Researcher: An isoleucine on a target strand sits at the centre of this site, ringed by hydrophobic and aromatic nanobody side chains. The target is a Roadblock/LAMTOR2 domain-containing protein from stony corals (Scleractinia).

Target sequence: MDDLDVQAFQASVSKTDVERVLRRIQSHQGVIALMVTNRDGLILRSNLDLNTTRLYAVQYQSLINMTRSAVRELDPQNELCFIRVRNKRHEIMVAPTEDLVLIVVQLIGNVTESVQEAVFE

Starting nanobody: EVQLQASGGGLVQAGGSLRLSCAASGRTSNIIRMAWFRQAPGKEREFVTAIFAGGDIPSYTDSVKGRFTISRDNAKNTVYLEMNSLKPEDTAVYYCATVLTYSDSNGKHVRFYLYWGQGTQVTVSS

Structure prediction before any mutation:
């Protein structure tokens, strides 16, 4: 998924435009999850279960707030566009708009190693 | 856990068709995406196609668009790959894969798991 898809989501002005862009984002080979919330964290769309989506929404809303503050502190005339978080297993794109927040989870590379064992506490 | 059984491979003439299937069994409720990959001799395994479990939005690598179609039967937890207009360069071992989520009962952790099935050989003769 590239920055043009994120910009298209942020520029979408109608429900039909939003759905077209979300469908295009989900068609990328590495995208495994897509979540959309409103500014208050209400879940509007997700291919993950409710509990997992809430975990993402809470954590990344906090990140958006901190990052937006950092951007505005350095230049009060500026505004956060989006956040790209790369970790060992995948990349997460977080894109706020005026009304919505898009969160996309994307695998890194062509092949991911198999994990077959159960997790025990 | 999840077990994946891929079948439907075989030998076919160029221009022919095959249908692969991949049945998932076990803990299938957490599957979020099902996919096909392939590995030709001497090459790395490459993405072919995938579909989201709850939606029906397919993804295809460029070399198979218009020729291959992925579909899913949610009642049977089975994904299909219809391969048409086959070319010798489609010759490969085809692997079914799934992505699952797990979050613990305390809601503190989220993990994604990628599981692979056994491959099925597709050979396209010229």
């Amino acid at each position: 998924m590239d920055d043009l898809d994120v910009q298209a989501f942020q520029a979408s002005v109608s429900k039909t435009d939003v759905e077209r862009v979300l469908r295009r984002i989900q068609s990328h080979q590495g995208v495994i999850a897509l979540m959309v919330t409103n500014r208050d964290g209400l879940i509007l769309r997700s291919n993950l279960d409710l509990n997992t989506t809430r975990l993402y929404a809470v954590q990344y809303q906090s990140l958006i707030n901190m990052t937006r503050s950092a951007v505005r502190e350095l230049d009060p005339q500026n505004e956060l566009c989006f956040i790209r978080v790369r970790n060992k297993r995948h990349e997460i794109m977080v894109a706020p708009t005026e009304d919505l927040v898009l969160i996309v989870v994307q695998l890194i590379g062509n092949v991911t190693e198999s994990v077959q064992e159960a997790v025990f506490e | 856990e999840v077990q994946l059984q891929a079948s439907g491979g075989g030998l076919v003439q160029a221009g022919g068709s095959l249908r692969l299937s991949c049945a998932a069994s076990g803990r299938t409720s957490n599957i979020i995406r099902m996919a096909w990959f392939r590995q030709a001799p001497g090459k790395e395994r490459e993405f072919v196609t995938a579909i989201f479990a709850g939606g029906d939005i397919p993804s295809y690598t460029d070399s198979v668009k218009g020729r291959f179609t992925i579909s899913r039967d949610n009642a049977k937890n089975t994904v299909y790959l219809e391969m048409n207009s086959l070319k010798p360069e489609d010759t490969a071992v085809y692997y079914c894969a799934t992505v699952l989520t797990y979050s613990d009962s305390n809601g503190k952790h989220v993990r994604f798991y990628l599981y692979w099935g056994q491959g099925t050989q597709v050979t396209v003769s010229s």

Numbering is sequential along each chain, rather than by an antibody scheme. What holds the two together?

Modeller: All the structures and binding effects here are computed, and none is measured. That isoleucine is the target's Ile32, contacted by nanobody Arg33, Phe52, Val99, Phe112 and the nanobody's own Ile32. CDR1 and CDR2 also hydrogen-bond to the target backbone around Gln29, while CDR3 reaches the helix carrying Thr52 and Tyr56. The starting nanobody is our first running best.

Researcher: What does T101V/G107W do?

Modeller: Computed binding drops sharply, and no reliable pose emerges. These CDR3 residues originally just graze target Leu48 and Leu55, respectively. Tryptophan may be too bulky to replace glycine, but this mutant alone cannot separate the mutations.

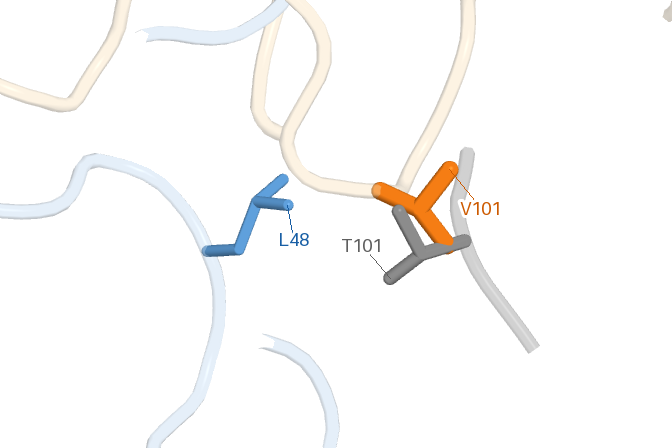
T101V overlaid on the earlier pose near target Leu48, with the old side chain gray, the new one orange and target residues blue. Here and below, any dashes link polar atoms that lie close in one sampled model; the text follows the consensus of the predictions, so the two can differ.

Researcher: And R33H/L114K?

Modeller: Predicted affinity is far lower, with no dependable placement. Nanobody Arg33 hydrogen-bonds to the backbone of target His28, Gln29 and Val31, a network histidine is probably too short to reproduce. Lys114 also adds charge where leucine brushes target residues 112 to 115.

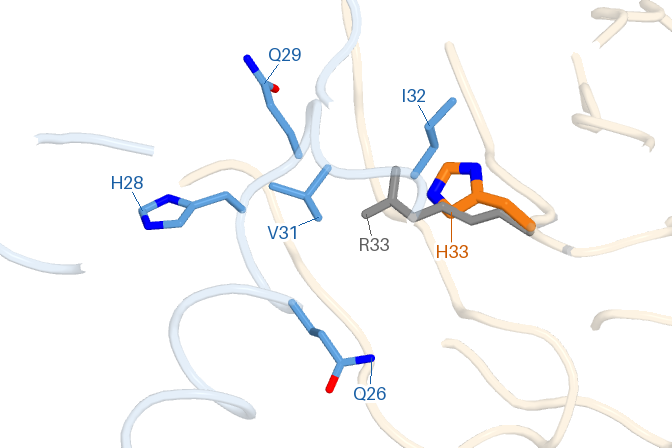
R33H overlaid on the earlier pose near target His28, Gln29, Val31 and Ile32.

Researcher: What about T101V/G107S?

Modeller: The modelled interaction gets stronger, making this the running best. Val101 lightly touches target Leu48 and now Thr52, while Ser107 has no lasting contact. Nearby, nanobody Ser103 and Lys108 newly pack against target Thr52 and Leu55, suggesting that CDR3 settles against that helix. This differs from the first mutant only at 107, so tryptophan is the liability there.

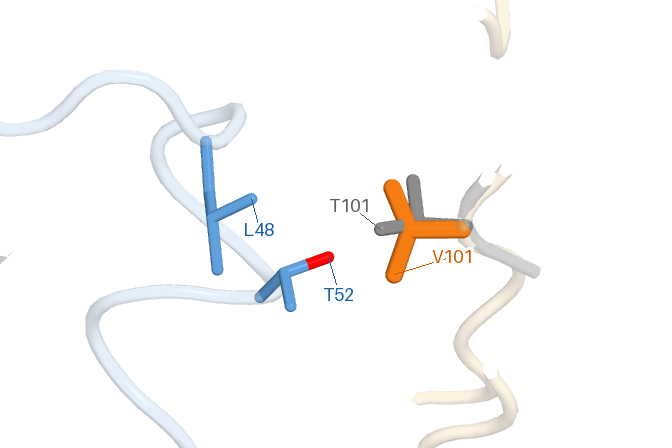
T101V beside target Leu48 and Thr52.

Researcher: How does P58Y/F112Q fare?

Modeller: It brings a large fall in computed binding and leaves the pose uncertain. In the running best, Phe112 nestles among target Ile32, Tyr56, His90, Val105 and Phe120, and its backbone hydrogen-bonds to that of Phe120. Polar glutamine probably suits this largely hydrophobic pocket poorly. Replacing Pro58, which skims target Ser27, could also reshape CDR2.

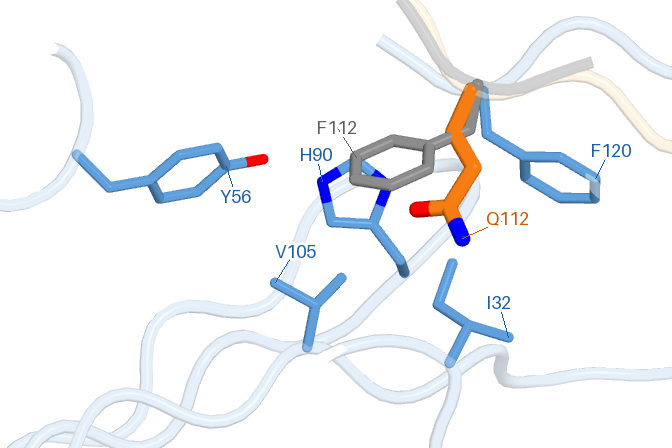
F112Q overlaid on the earlier pose among target Ile32, Tyr56, His90, Val105 and Phe120.

Researcher: And F52G/S59P/K108L?

Modeller: The modelled interaction gets much weaker, without a convincing pose. Glycine removes the Phe52 ring that covers target Gln26, Val31, Ile32 and Asn47. Proline constrains the backbone where Ser59 meets target Ser27, and leucine replaces the lysine resting on target Leu55. Any of these could contribute.

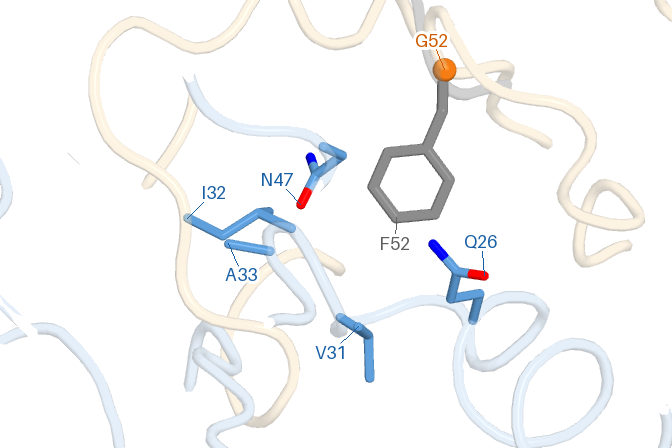
F52G overlaid on the earlier pose near target Gln26, Val31, Ile32 and Asn47.

Researcher: What happens with I32L/R111K/F112L?

Modeller: Predicted affinity is lower. Nanobody Leu32 keeps target Leu48 and adds Asn47, but Lys111 lies against target Val119 and lacks arginine's salt bridge to Glu121. Leu112 holds only Ile32 and Phe120 in the pocket and loses the backbone hydrogen bond. The missing polar links plausibly explain the decline.

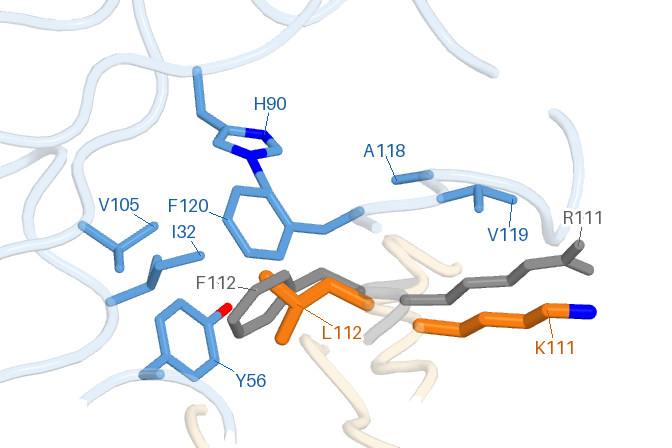
F112L and R111K with target residues including Ile32, Val119 and Phe120.

Researcher: How about F52W/V99I/K108V?

Modeller: Computed binding goes down. Trp52 keeps phenylalanine's partners and adds a hydrogen bond to the target's Gln26 backbone, and Ile99 still meets target Ile32. Despite some new packing elsewhere, Val108 only grazes target Leu55, and nanobody Arg33 loses its contacts with Gln29 and Ile32. The larger residues at 52 and 99 may crowd that arginine.

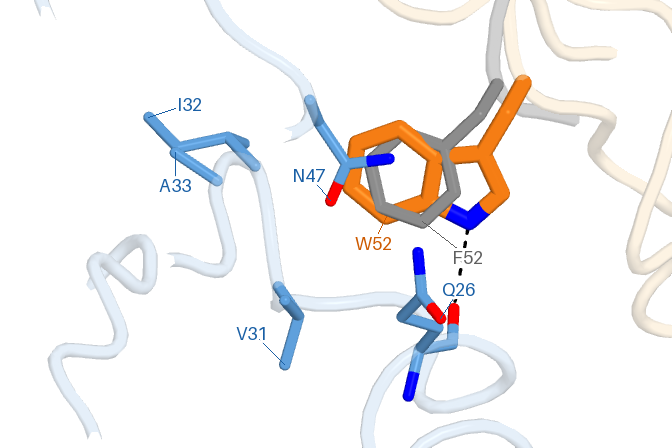
F52W beside target Gln26, Val31, Ile32 and Asn47.

Researcher: What does G55N/H109R/F112I give?

Modeller: Predicted affinity is higher, so these mutations join the running best. Asn55 hydrogen-bonds to target Gln26, where glycine had no stable contact. Arg109 trades histidine's light touch on target Leu55 for a salt bridge to Glu121. Ile112, like leucine, packs only against target Ile32 and Phe120, but it keeps the backbone hydrogen bond, perhaps because beta-branched residues favor an extended backbone.

Elsewhere, nanobody Val101 packs against Leu48, Ser103 hydrogen-bonds through its backbone to Thr52, and Ser59 bonds to the Gln29 backbone. No single mutation can take the credit.

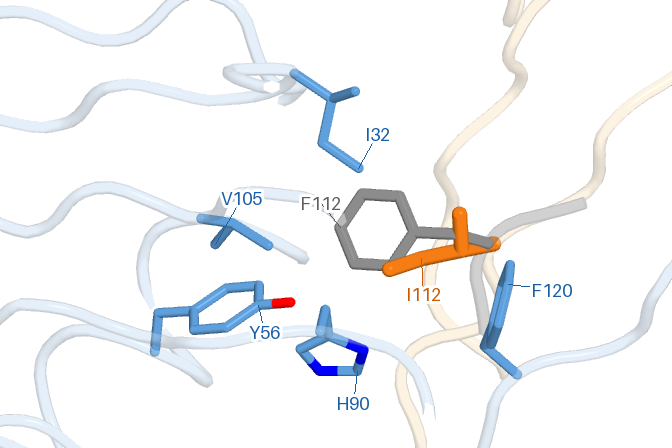
F112I among target Ile32, Tyr56, His90, Val105 and Phe120.

Researcher: And S59R/R109Y/Y113W?

Modeller: Computed binding falls steeply, and the pose is unresolved. Small Ser59 bonds to the backbone of target Ser27 and Gln29, where arginine may not fit. Tyr109 cannot form a salt bridge with target Glu121, and Trp113 enlarges the ring that lies on target Val119.

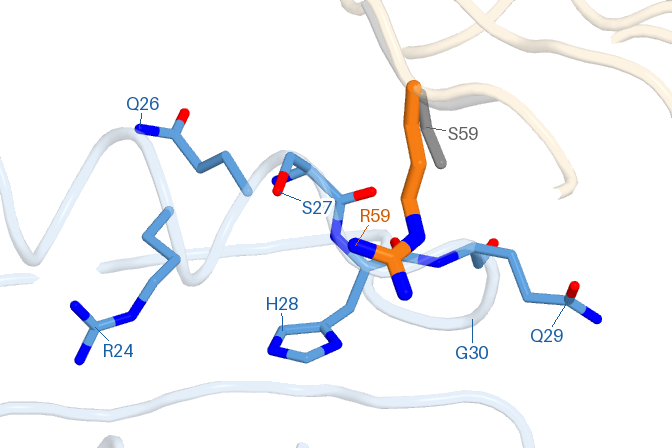
S59R overlaid on the earlier pose near target Ser27, His28 and Gln29.

Researcher: What about I32D/S103G/Y115R?

Modeller: The modelled interaction gets far weaker, with no trustworthy pose. Aspartate puts charge where the nanobody's isoleucine meets target Ile32 and Leu48, which is probably costly. Gly103 lacks the hydroxyl that bonds to target Thr52. Tyr115 only brushes target Glu117, so contacts say little about its replacement.

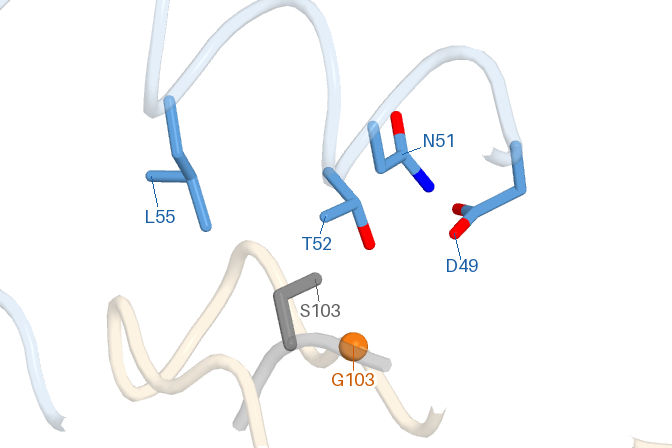
S103G near target Asp49, Asn51, Thr52 and Leu55.

Researcher: How does F52L/R109G/V110T do?

Modeller: Predicted affinity is much lower, and no clear pose forms. Leucine offers less surface than Phe52 to the patch around target Val31, and glycine removes the Arg109 salt bridge. Threonine matches Val110 in shape but brings a hydroxyl to its packing against target Thr52, Leu55 and Tyr56.

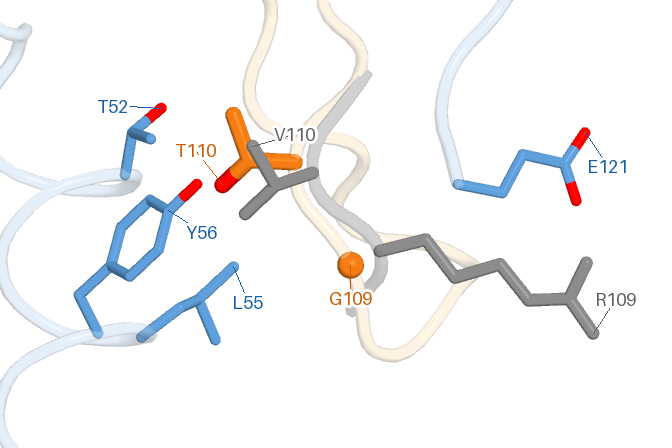
V110T and R109G overlaid on the earlier pose near target Thr52, Leu55, Tyr56 and Glu121.

Researcher: And I57Y/L114M?

Modeller: Computed binding goes down. Tyr57 packs against target Arg23 and Gln26, as isoleucine does. Met114 rests on target Val111, replacing leucine's light contacts with Leu107 and residues 115 to 118. These contacts offer no clear reason for the decline.

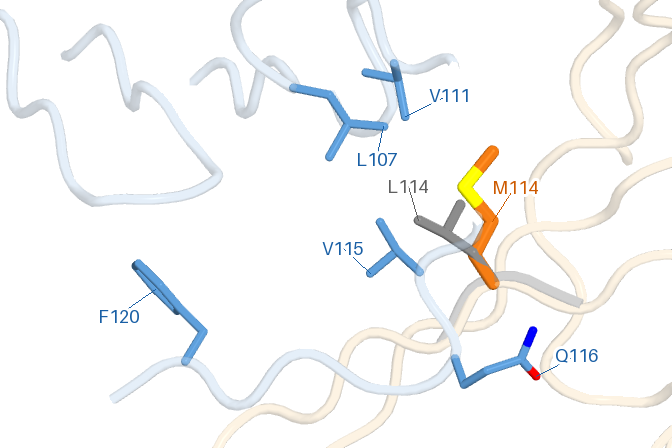
L114M near target Leu107, Val111, Val115 and Gln116.

Researcher: What comes of I57N/L114D/Y115N?

Modeller: The modelled interaction gets weaker. Asn57 keeps target Arg23 but loses Gln26. Asp114 brings charge near target Leu107, Val111 and acidic Glu113, and Asn115 grazes Val115 instead of Glu117. Nanobody Arg33 and Ser59 lose their bonds to the His28 and Gln29 backbones, respectively, and Ile112 exchanges its packing on Phe120 for His90. The disturbance apparently spreads to the central contacts.

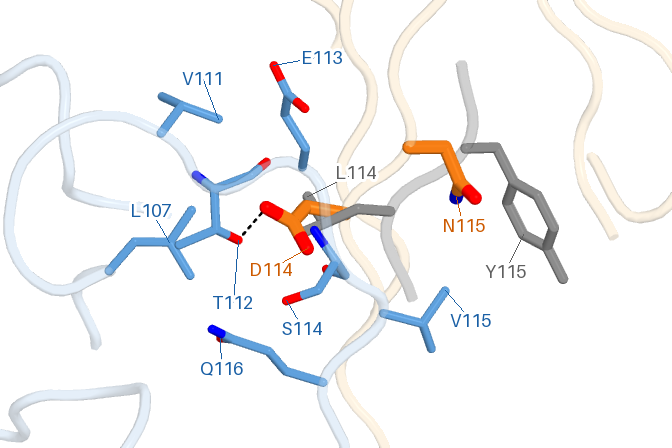
L114D and Y115N near target Leu107, Val111, Glu113 and Val115.

Researcher: How about F52L/V110E?

Modeller: There is a large drop in predicted affinity, and placement is unreliable. The Phe52 ring is again removed, and glutamate puts a charge where valine packs against target Leu55 and Tyr56. Both mutants containing Leu52 also alter Val110, so the two effects remain entangled.

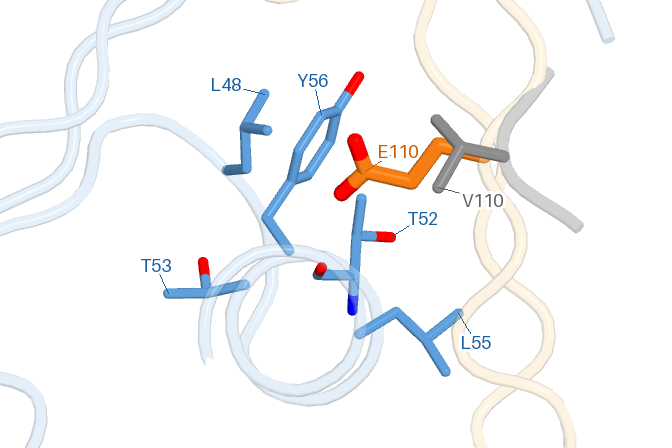
V110E overlaid on the earlier pose near target Thr52, Leu55 and Tyr56.

Researcher: And V99I/Y113P/Y115R?

Modeller: Computed binding goes down heavily, with no settled pose. Proline removes the Tyr113 ring from target Val119 and may distort the backbone beside Ile112's hydrogen bond. Ile99, at the position facing target Ile32, allows a pose in an earlier mutant, which casts more suspicion on the other two mutations. Arg115, replacing a light contact with target Glu117, appears only in mutants without a reliable pose.

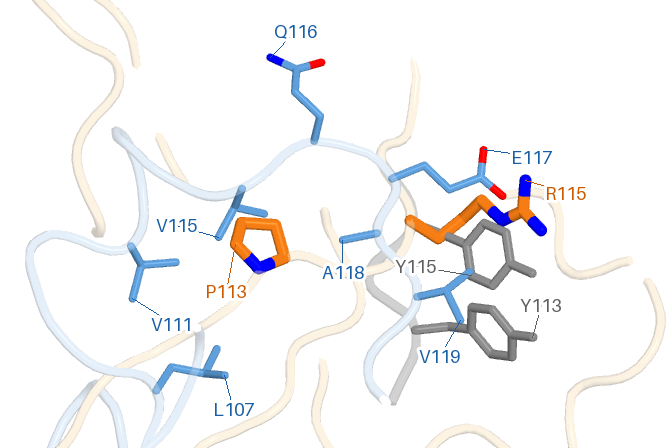
Y113P and Y115R overlaid on the earlier pose near target Val115, Glu117 and Val119.

Researcher: Which design is best overall?

Modeller: The one carrying G55N/T101V/G107S/H109R/F112I. Its predicted affinity is far higher than the starting nanobody's, though confidence in the modelled interface is only moderate.

Final nanobody: EVQLQASGGGLVQAGGSLRLSCAASGRTSNIIRMAWFRQAPGKEREFVTAIFAGNDIPSYTDSVKGRFTISRDNAKNTVYLEMNSLKPEDTAVYYCATVLVYSDSNSKRVRIYLYWGQGTQVTVSS

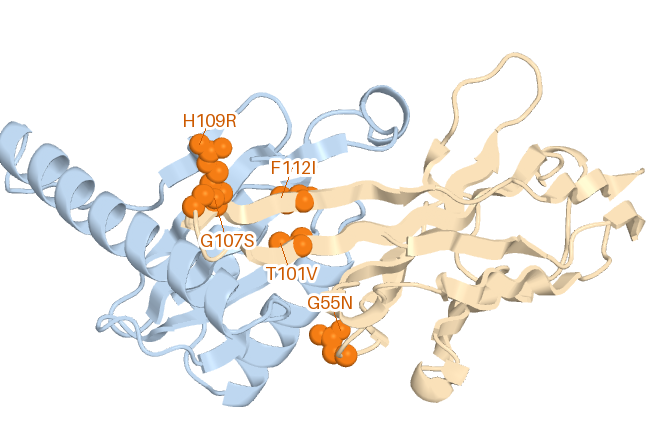
The final complex, with the target pale blue, the nanobody pale orange and side chains that differ from the start as orange spheres.

Researcher: What does this target want from a binder?

Modeller: The predictions favor a hydrophobic cover over target Ile32 and its neighbours, supplied by nanobody Ile32, Phe52, Val99, Val101 and Ile112, with Val110 and Tyr113 extending the packing. They favor keeping the backbone hydrogen bond from position 112 to target Phe120. Around this core, they favor Arg33 and small Ser59 bonding to the target backbone near Gln29, Asn55 bonding to Gln26, Ser103 to Thr52, and Arg109 and Arg111 pairing with Glu121.

They disfavor tryptophan at 107. More tentatively, since the mutations come in groups, they disfavor polar or charged residues at nanobody 32, 110 and 112, shrinking Phe52, proline at 59 or 113, and added bulk that disturbs Arg33.